# Side-chain replacements in an antibody Fv against a Streptomyces cupin

The starting design was an antibody Fv modelled against a cupin domain-containing protein from Streptomyces, where it lay across strands and loops from both ends of the target chain.

Target: MRVNTPGEADVFTTATGAMTSLATPSRGTSEVSAWTVHMPAHSRGPLHSVDREQVWLPLSGTLTIEVDGEDRSVAPGQAAILPAGEPRQIRTGEEAAEVVVCMANHCLATVTATGEVRQVPWTE

Starting design: VH: QVQLVQSGAEVKKPGASVKVSCKAFGYTFTDYFMHWVRQAPGQGLEWVGWIVVTSGKTNYAQKFQGRVTMTRDTSISTAYMELSRLRSDDTAVYYCARGADTYIAPNDLKYWGQGTMVTVSS VL: DIQMTQSPSSVSASVGDRVTIACRASQSIRIFLNWYQQRPGKAPQLLIYAASNLESGVPSRFSGSGSGTDFTLTINSLQPEDFATYYCQQELSNPVTFGGGTKLEIK

Folding the sequences together gives this model.
């Protein structure tokens, strides 16, 4: 059994927030990855897809997730199941959000606007 | 077309400060980081730091902590790097650079300014 | 901080040669390594990302390989425009760090 405590090297800052790696392949997992996401209030992430199914579980703050032109709210106590390959955009309103994200190990993410496809550092 | 256009060459004396500008074209400036990287004559690349344009949050390499300040003016799509208490070993070309994307590849430095030569001499 | 070490520091080669440049990280960076090409008097250009993926517009004579701590850049059938300095860079953790560079010179 392992217990991971994140340090500064485990925090990845993006234009729209920060990801903190907790349980990933380089940190000892063999099947499942998990990290946290911090999104400030009034934030809008890019339209993107991931080739793995993801579960997004807000711990605080409410997310708006747009899929196929339709918005859905995801609040603490709920979970969003985001299918592999499905484009989505994630936003916050008046409150910052803290979210746990889980998926199977190893992914490719695609940002729709730029067409860039990459492995994602905070998931590895 | 994404383009980064930097201010012109500077000659400074030891102890002075320099402020280099980087004007962005062809993309939404507030969606991205701006990195600063320097290269002393005949030497390799050295990361100075980045600024998150929207929030103004910065991260500086330890070597520059306390001497560098990165700022931006979103009304003119311009990032700035100011280096104070200049020494002769700060003589370098200073580049601004933007990542390939805001989310998955912010540190894949795809777009570079032309560089600004800063010469520090007595 | 993750230290990046390149070897050799310089290479002399002729047009048509095959050249291999090495990069070593002080700890595992998985596949999160980029390669840059810098021609004399120019800004660096991103060449390869995630150890082995060619950036758009990069000729297929370039290839990257490796994972963990040991990485290589290979140029097959060297062309005149390939005489430049090459840098590796890790992007797994902060701060961003570069290798010392490898200067590729015409023989």
């Amino acid at each position: 059994m392992r217990v991971n405590t994140p340090g500064e090297a485990d925090v990845f800052t993006t234009a729209t927030g920060a990801m903190t790696s907790l349980a990933t392949p380089s940190r000892g997992t063999s099947e499942v990855s998990a990290w946290t996401v911090h999104m400030p209030a009034h934030s809008r992430g890019p339209l993107h897809s991931v080739d793995r199914e993801q579960v997004w579980l807000p711990l605080s703050g409410t997310l708006t997730i747009e899929v196929d032109g339709e918005d859905r709210s995801v609040a603490p106590g709920q979970a969003a199941i985001l299918p592999a390959g499905e484009p989505r955009q994630i936003r916050t309103g008046e409150e910052a959000a803290e979210v746990v994200v889980c998926m199977a190990n190893h992914c490719l993410a695609t940002v729709t606007a730029t067409g860039e496809v990459r492995q994602v550092p905070w998931t590895e | 077309q994404v383009q980064l256009v930097q201010s012109g060459a500077e000659v400074k004396k030891p102890g002075a400060s320099v402020k280099v500008s980087c004007k962005a074209f062809g993309y939404t400036f507030t969606d991205y980081f701006m990195h600063w990287v320097r290269q002393a004559p005949g030497q390799g690349l050295e990361w100075v730091g980045w600024i998150v344009v929207t929030s103004g949050k910065t991260n500086y390499a330890q070597k520059f902590q306390g001497r560098v300040t990165m700022t931006r003016d979103t009304s003119i799509s311009t990032a700035y790097m100011e280096l104070s208490r200049l020494r002769s070993d700060d003589t370098a070309v200073y580049y601004c650079a933007r990542g390939a994307d805001t989310y998955i590849a912010p540190n894949d430095l795809k777009y570079w300014g032309q560089g600004t030569m800063v010469t520090v001499s007595s | 901080d993750i230290q990046m070490t390149q070897s050799p520091s310089s290479v002399s080669a002729s047009v048509g040669d095959r050249v291999t440049i090495a990069c070593r990280a002080s700890q595992s960076i998985r596949i999160f390594l980029n390669w840059y090409q810098q021609r004399p008097g120019k800004a660096p250009q991103l060449l390869i990302y995630a150890a082995s993926n060619l950036e758009s517009g990069v000729p297929s004579r370039f290839s990257g390989s490796g994972s963990g701590t040991d990485f290589t850049l290979t140029i097959n059938s060297l062309q005149p425009e390939d005489f430049a300095t090459y840098y590796c860079q890790q992007e797994l953790s902060n701060p961003v760090t570069f290798g010392g560079g490898t200067k590729l010179e015409i023989k």

Numbering is sequential along each chain; binder residues carry the prefix VH or VL, and all others belong to the target. VH F33, VH W50 and VH V52 covered the target's T13 to A15 stretch. From CDR-H3, VH Y103 reached M19, P46, H48 and W122, while VH I104 rested on A109, V111 and R118. Target R118 also formed salt bridges with VH D108 and VL E55, and CDR-L1 lay along the target's C-terminal end.

Every effect described here came from comparing the interface scores of predicted structures, so neither structures nor outcomes were measured. Each trial was judged against the baseline, the best design up to that point.

## Trial 1: VL N53R

With VL N53R, the design scored below the baseline. The CDR-L2 asparagine had made no stable contact, and the arginine could not be placed reliably, so the contacts did not explain the decline. The replacement was dropped.

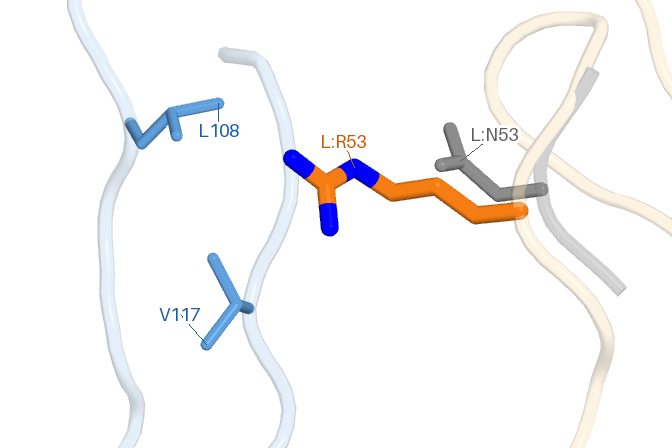
VL N53R is shown with target L108 and V117, with the old side chain in gray, the new one in orange and target residues in blue. In every panel, a dashed line is a polar contact in that particular model; the text follows the consensus of the predictions, so the two can differ.

## Trial 2: VH T102P/I104F and VL P95Y

The design carrying VH T102P/I104F and VL P95Y was predicted to bind more tightly and became the baseline. VH F104 kept the isoleucine's partners and added H48, V120 and W122, suggesting that the larger ring filled this largely nonpolar patch better. Where threonine had only grazed the target, VH P102 formed a backbone-to-backbone hydrogen bond with A15, perhaps because proline restrained the loop. VL Y95 just reached E8. The three replacements could not be credited separately.

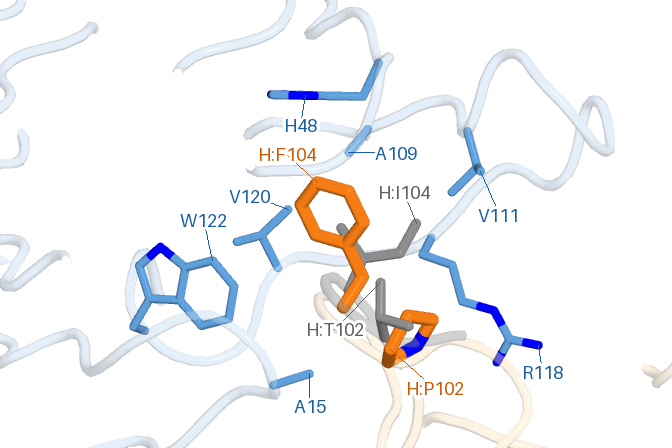
VH I104F and VH T102P are shown with target A15, H48, A109, V111, R118, V120 and W122.

## Trial 3: VH D31N/Y103G

VH D31N/Y103G was inferior by the score and was discarded. VH N31 brushed A15 just as the aspartate had. VH Y103, however, had lain against T14, M19, P46 and W122, and glycine retained only faint contact with T14 and W122. Loss of the ring, possibly with added loop flexibility, was the likelier cause.

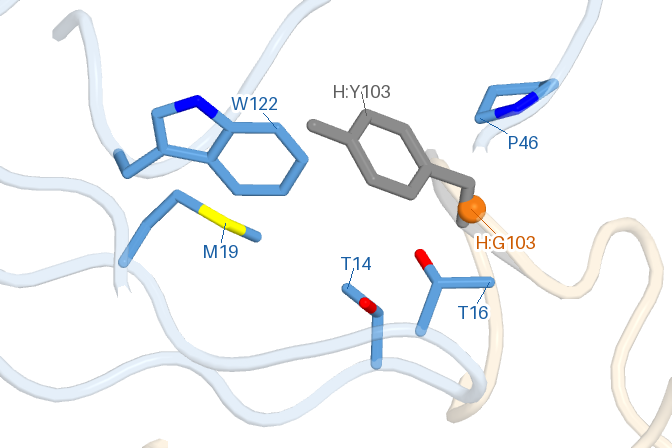
VH Y103G is shown with target T14, T16, M19, P46 and W122.

## Trial 4: VL A50T/E55Y

VL A50T/E55Y scored about level with the baseline and was not adopted. VL T50, like the alanine, hardly met Q119. VL Y55 gave up the salt bridge to R118 but also removed a negative charge from beside E116, so a lost attraction and a relieved repulsion may have cancelled.

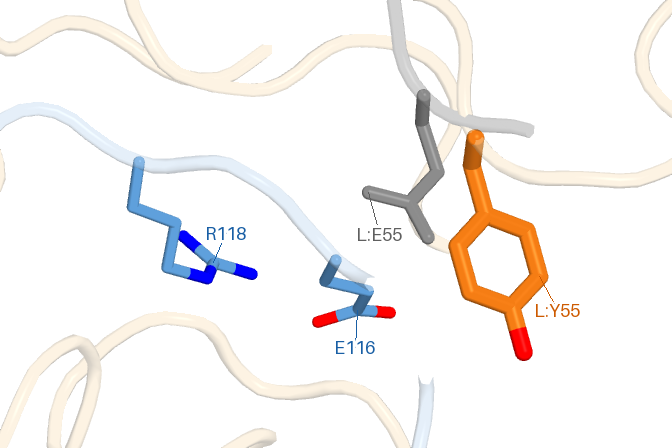
VL E55Y is shown with target E116 and R118.

## Trial 5: VH Y103H and VL R30F

Together, VH Y103H and VL R30F were expected to help, and both were carried forward. Unlike glycine, histidine preserved the tyrosine's contacts with T14, M19, P46 and W122, and it added a hydrogen bond to T16. VL F30 exchanged the arginine's hydrogen bond and packing at S26 for contact with E124. Nearby, VL I31 gained Q119, and VL F32 gained Q119 and V120. Either the compact polar ring or a closer seating of CDR-L1 could have supplied the benefit.

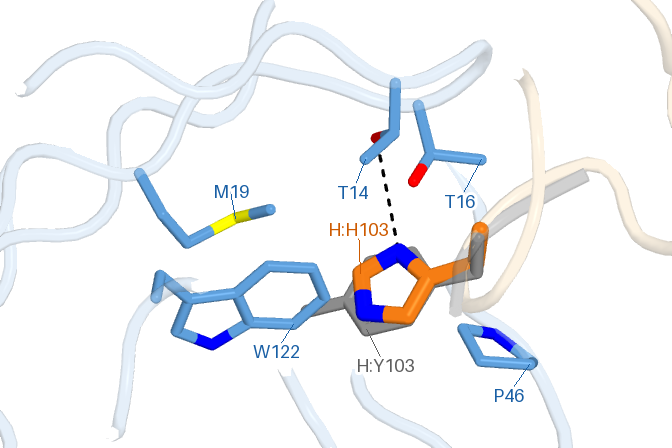
VH Y103H is shown with target T14, T16, M19, P46 and W122.

## Trial 6: VH D101S

The VH D101S variant was predicted to bind more weakly, so aspartate stayed. It had only skimmed V111, and serine made no lasting contact. The larger changes lay further along the loop: VH H103 lost M19 and W122 while settling against T16, and VH F104 lost P46. The aspartate may therefore have helped position the CDR-H3 rings.

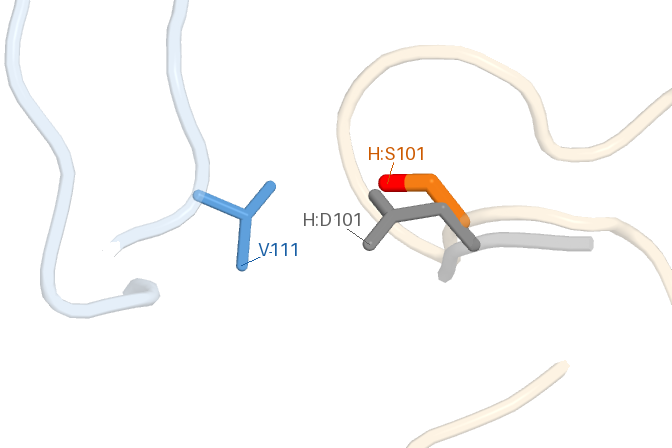
VH D101S is shown with target V111.

## Trial 7: VH W50N/P106S and VL Y49M

The combination of VH W50N/P106S and VL Y49M scored below the baseline and was set aside. The small VH N50 lost the tryptophan's contact with T13, and VL M49 scarcely reached R118, on which the tyrosine had rested. VH S106 remained as marginal as the proline, while VL F32 lost E124. Removing broad aromatic surfaces was a plausible cause, although neither loss was tested alone.

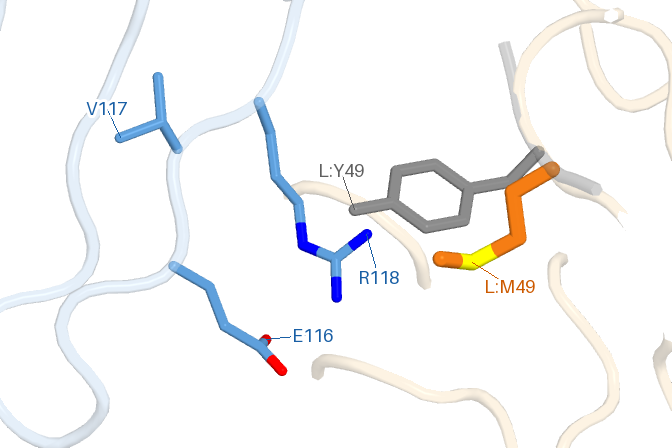
VL Y49M is shown with target E116, V117 and R118.

## Trial 8: VH F33Y/W50R and VL Y95Q

VH F33Y/W50R with VL Y95Q was far inferior by the score and was rejected. VH Y33 gained hydrogen bonds to the backbone of T13 and T14, but it no longer packed against T13, which VH R50 also only grazed. VL Q95 lost the slight contact with E8. Elsewhere, VL N94 lost its hydrogen bond to the T13 backbone, VH F104 lost P46, and VL F32 lost Q119. The new hydrogen bonds apparently could not offset this wider loosening.

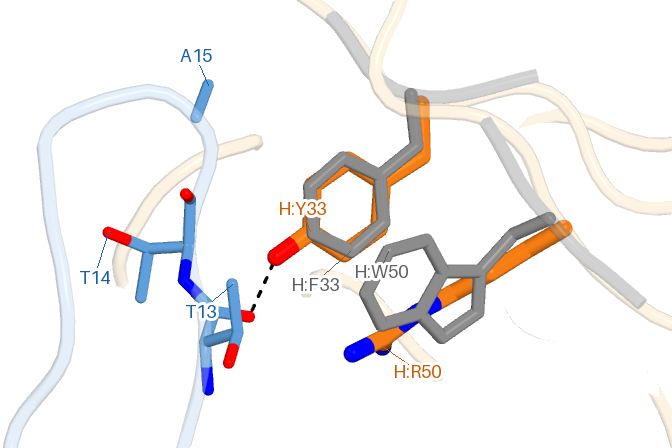
VH F33Y/W50R is shown with target T13, T14 and A15.

## Trial 9: VL Y49F/N94G

VL Y49F/N94G left predicted binding essentially unchanged, and the baseline stood. VL F49 lay against R118 as tyrosine had, suggesting that the ring mattered more than its hydroxyl. VL G94 lost the hydrogen bond to the T13 backbone and merely brushed V11, while VL S93 gained a possibly compensating contact with A9.

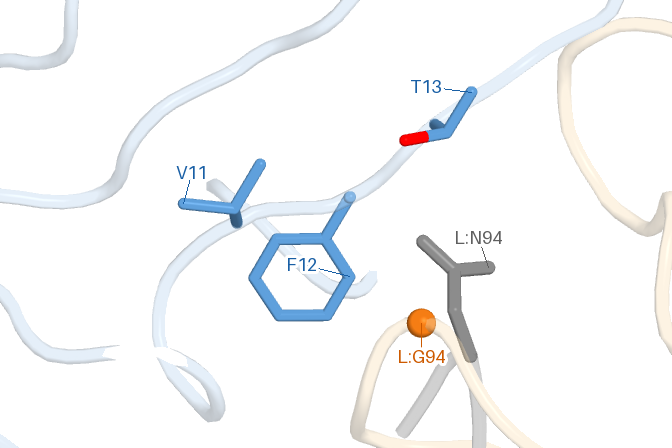
VL N94G is shown with target V11, F12 and T13.

## Trial 10: VL L92I

VL L92I scored about the same as the baseline and was not kept. Leucine and isoleucine both sat against target F12, so this hydrophobic contact seemed indifferent to where the side chain branched.

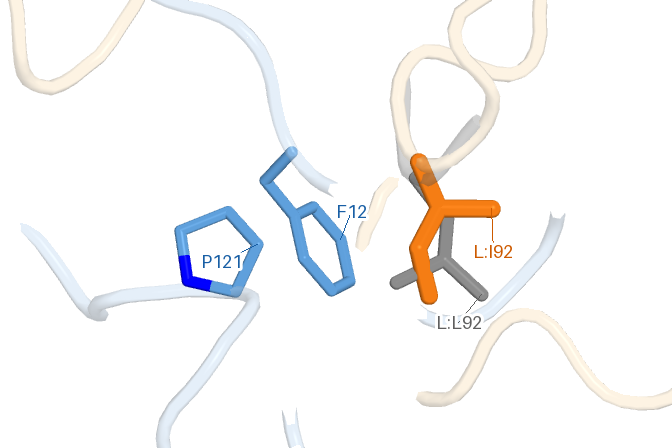
VL L92I is shown with target F12 and P121.

## Trial 11: VL I31S

VL I31S was superior by the score and entered the baseline. Serine made less contact with Q119 than isoleucine had, but in another loop VL Y95 now packed against E8 and hydrogen-bonded to it. A small polar residue may have let the light chain settle differently. This single replacement earned the credit, although its local contacts did not explain the gain.

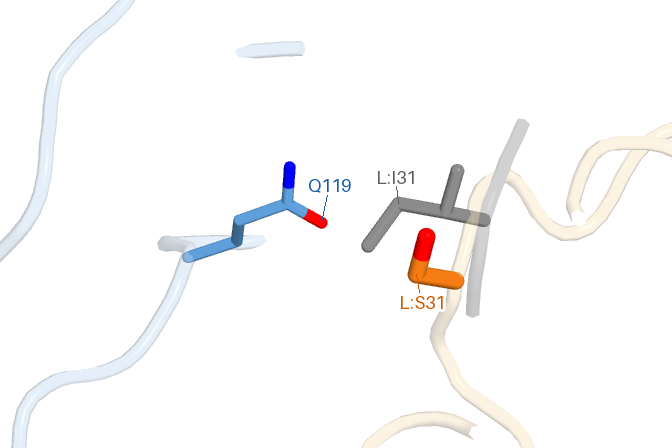
VL I31S is shown with target Q119.

## Trial 12: VH N107R and VL N94D

With VH N107R and VL N94D, the design was predicted to bind more tightly, and both were retained. VL N94 had hydrogen-bonded to the backbone of V11 and T13. Aspartate kept the T13 backbone bond, added one to the threonine's side chain and fitted against F12 and T13. A carboxylate is a good acceptor for a hydroxyl, which may explain the gain, but VH R107, now lightly touching T13 and P121, could also have contributed.

VH V52 gained A15 and VL L92 gained P121. Meanwhile, VH H103 lost contact with M19 and its hydrogen bonds to T14 and T16, so these appeared dispensable.

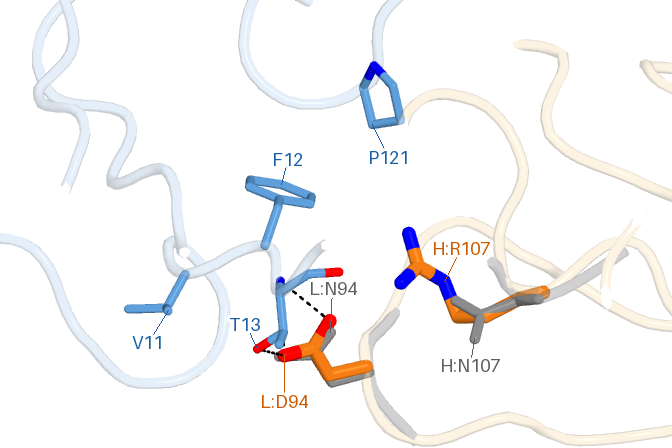
VL N94D and VH N107R are shown with target V11, F12, T13 and P121.

## Trial 13: VH D101L and VL F32V

Pairing VH D101L with VL F32V was expected to hurt greatly, and neither was kept. VL F32 had spanned Q119, V120, P121 and E124, whereas valine reached only P121. VL Y95 also lost its packing against E8. New contacts from VH L101 to V111 and R118, and from VH F104 to P46, did not rescue the design. The missing ring was a likely cause, but replacing VH D101 had already been unfavorable in trial 6, so both may have mattered.

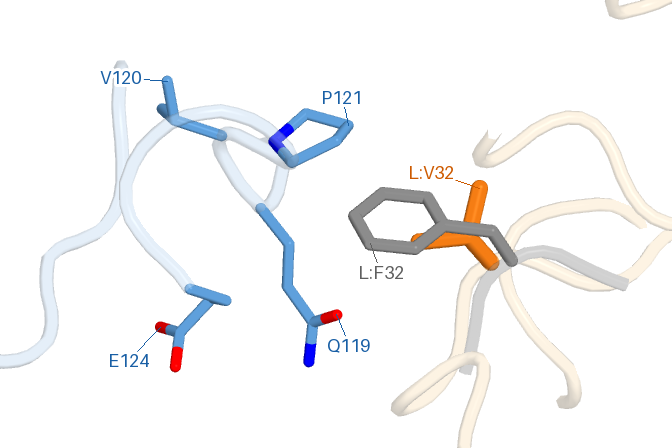
VL F32V is shown with target Q119, V120, P121 and E124.

## Trial 14: VH A105S

VH A105S was on a par with the baseline, so alanine remained. Serine preserved the contact with R118 and added a hydrogen bond to it. That bond may only have repaid the cost of taking the polar groups out of water.

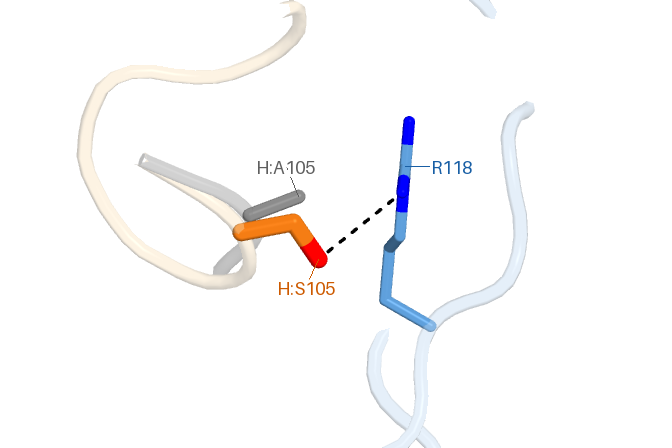
VH A105S is shown with target R118.

## Trial 15: VH D108S

VH D108S was expected neither to help nor to hurt and was not adopted. Serine reduced the salt bridge with R118 to a glancing contact. As in trial 4, an ion pair with this arginine could be given up at little apparent net cost.

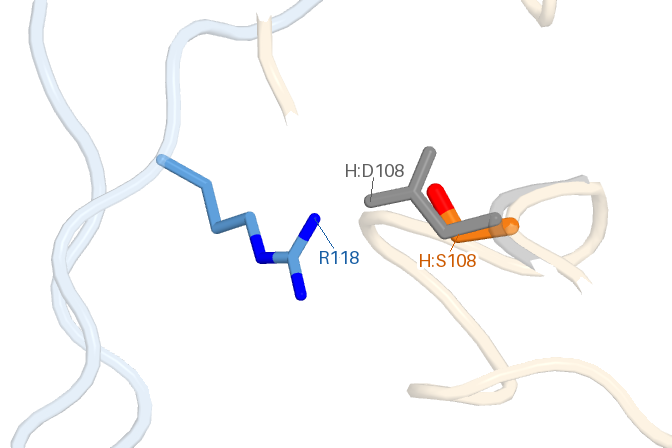
VH D108S is shown with target R118.

## The resulting design

The best design was the baseline established in trial 12, carrying VH T102P/Y103H/I104F/N107R and VL R30F/I31S/N94D/P95Y. It scored far above the starting design, and its interface was predicted with confidence.

Final design: VH: QVQLVQSGAEVKKPGASVKVSCKAFGYTFTDYFMHWVRQAPGQGLEWVGWIVVTSGKTNYAQKFQGRVTMTRDTSISTAYMELSRLRSDDTAVYYCARGADPHFAPRDLKYWGQGTMVTVSS VL: DIQMTQSPSSVSASVGDRVTIACRASQSIFSFLNWYQQRPGKAPQLLIYAASNLESGVPSRFSGSGSGTDFTLTINSLQPEDFATYYCQQELSDYVTFGGGTKLEIK

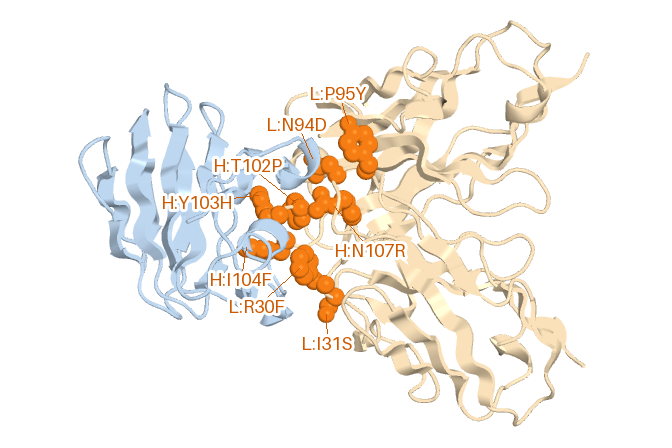
The whole final complex is shown with the target in pale blue, the binder in pale orange and the side chains that differ from the start as orange spheres.

## What this target wants from a binder

The predictions favored aromatic coverage: VH F104 on the patch around V111, V120 and W122, VH H103 against P46, VL F32 and VL F30 at the target's C-terminal end, and tyrosine or phenylalanine at VL position 49 against R118. Along the N-terminal segment, they favored VH F33 and VH W50 over T13 and leucine or isoleucine at VL position 92 against F12, flanked by hydrogen bonds from VH P102 to A15, VL D94 to T13 and VL Y95 to E8. Most of these preferences were inferred from combined replacements, whereas serine over isoleucine at VL position 31 and aspartate over serine at VH position 101 were each tested alone.

The predictions disfavored designs that traded interface rings for small or flexible side chains, replaced VH D101 or put arginine at VL position 53. Adding or removing a polar bond to R118 made little difference, so the modelled interface appeared to depend more on close-fitting rings than on charge pairing at that residue.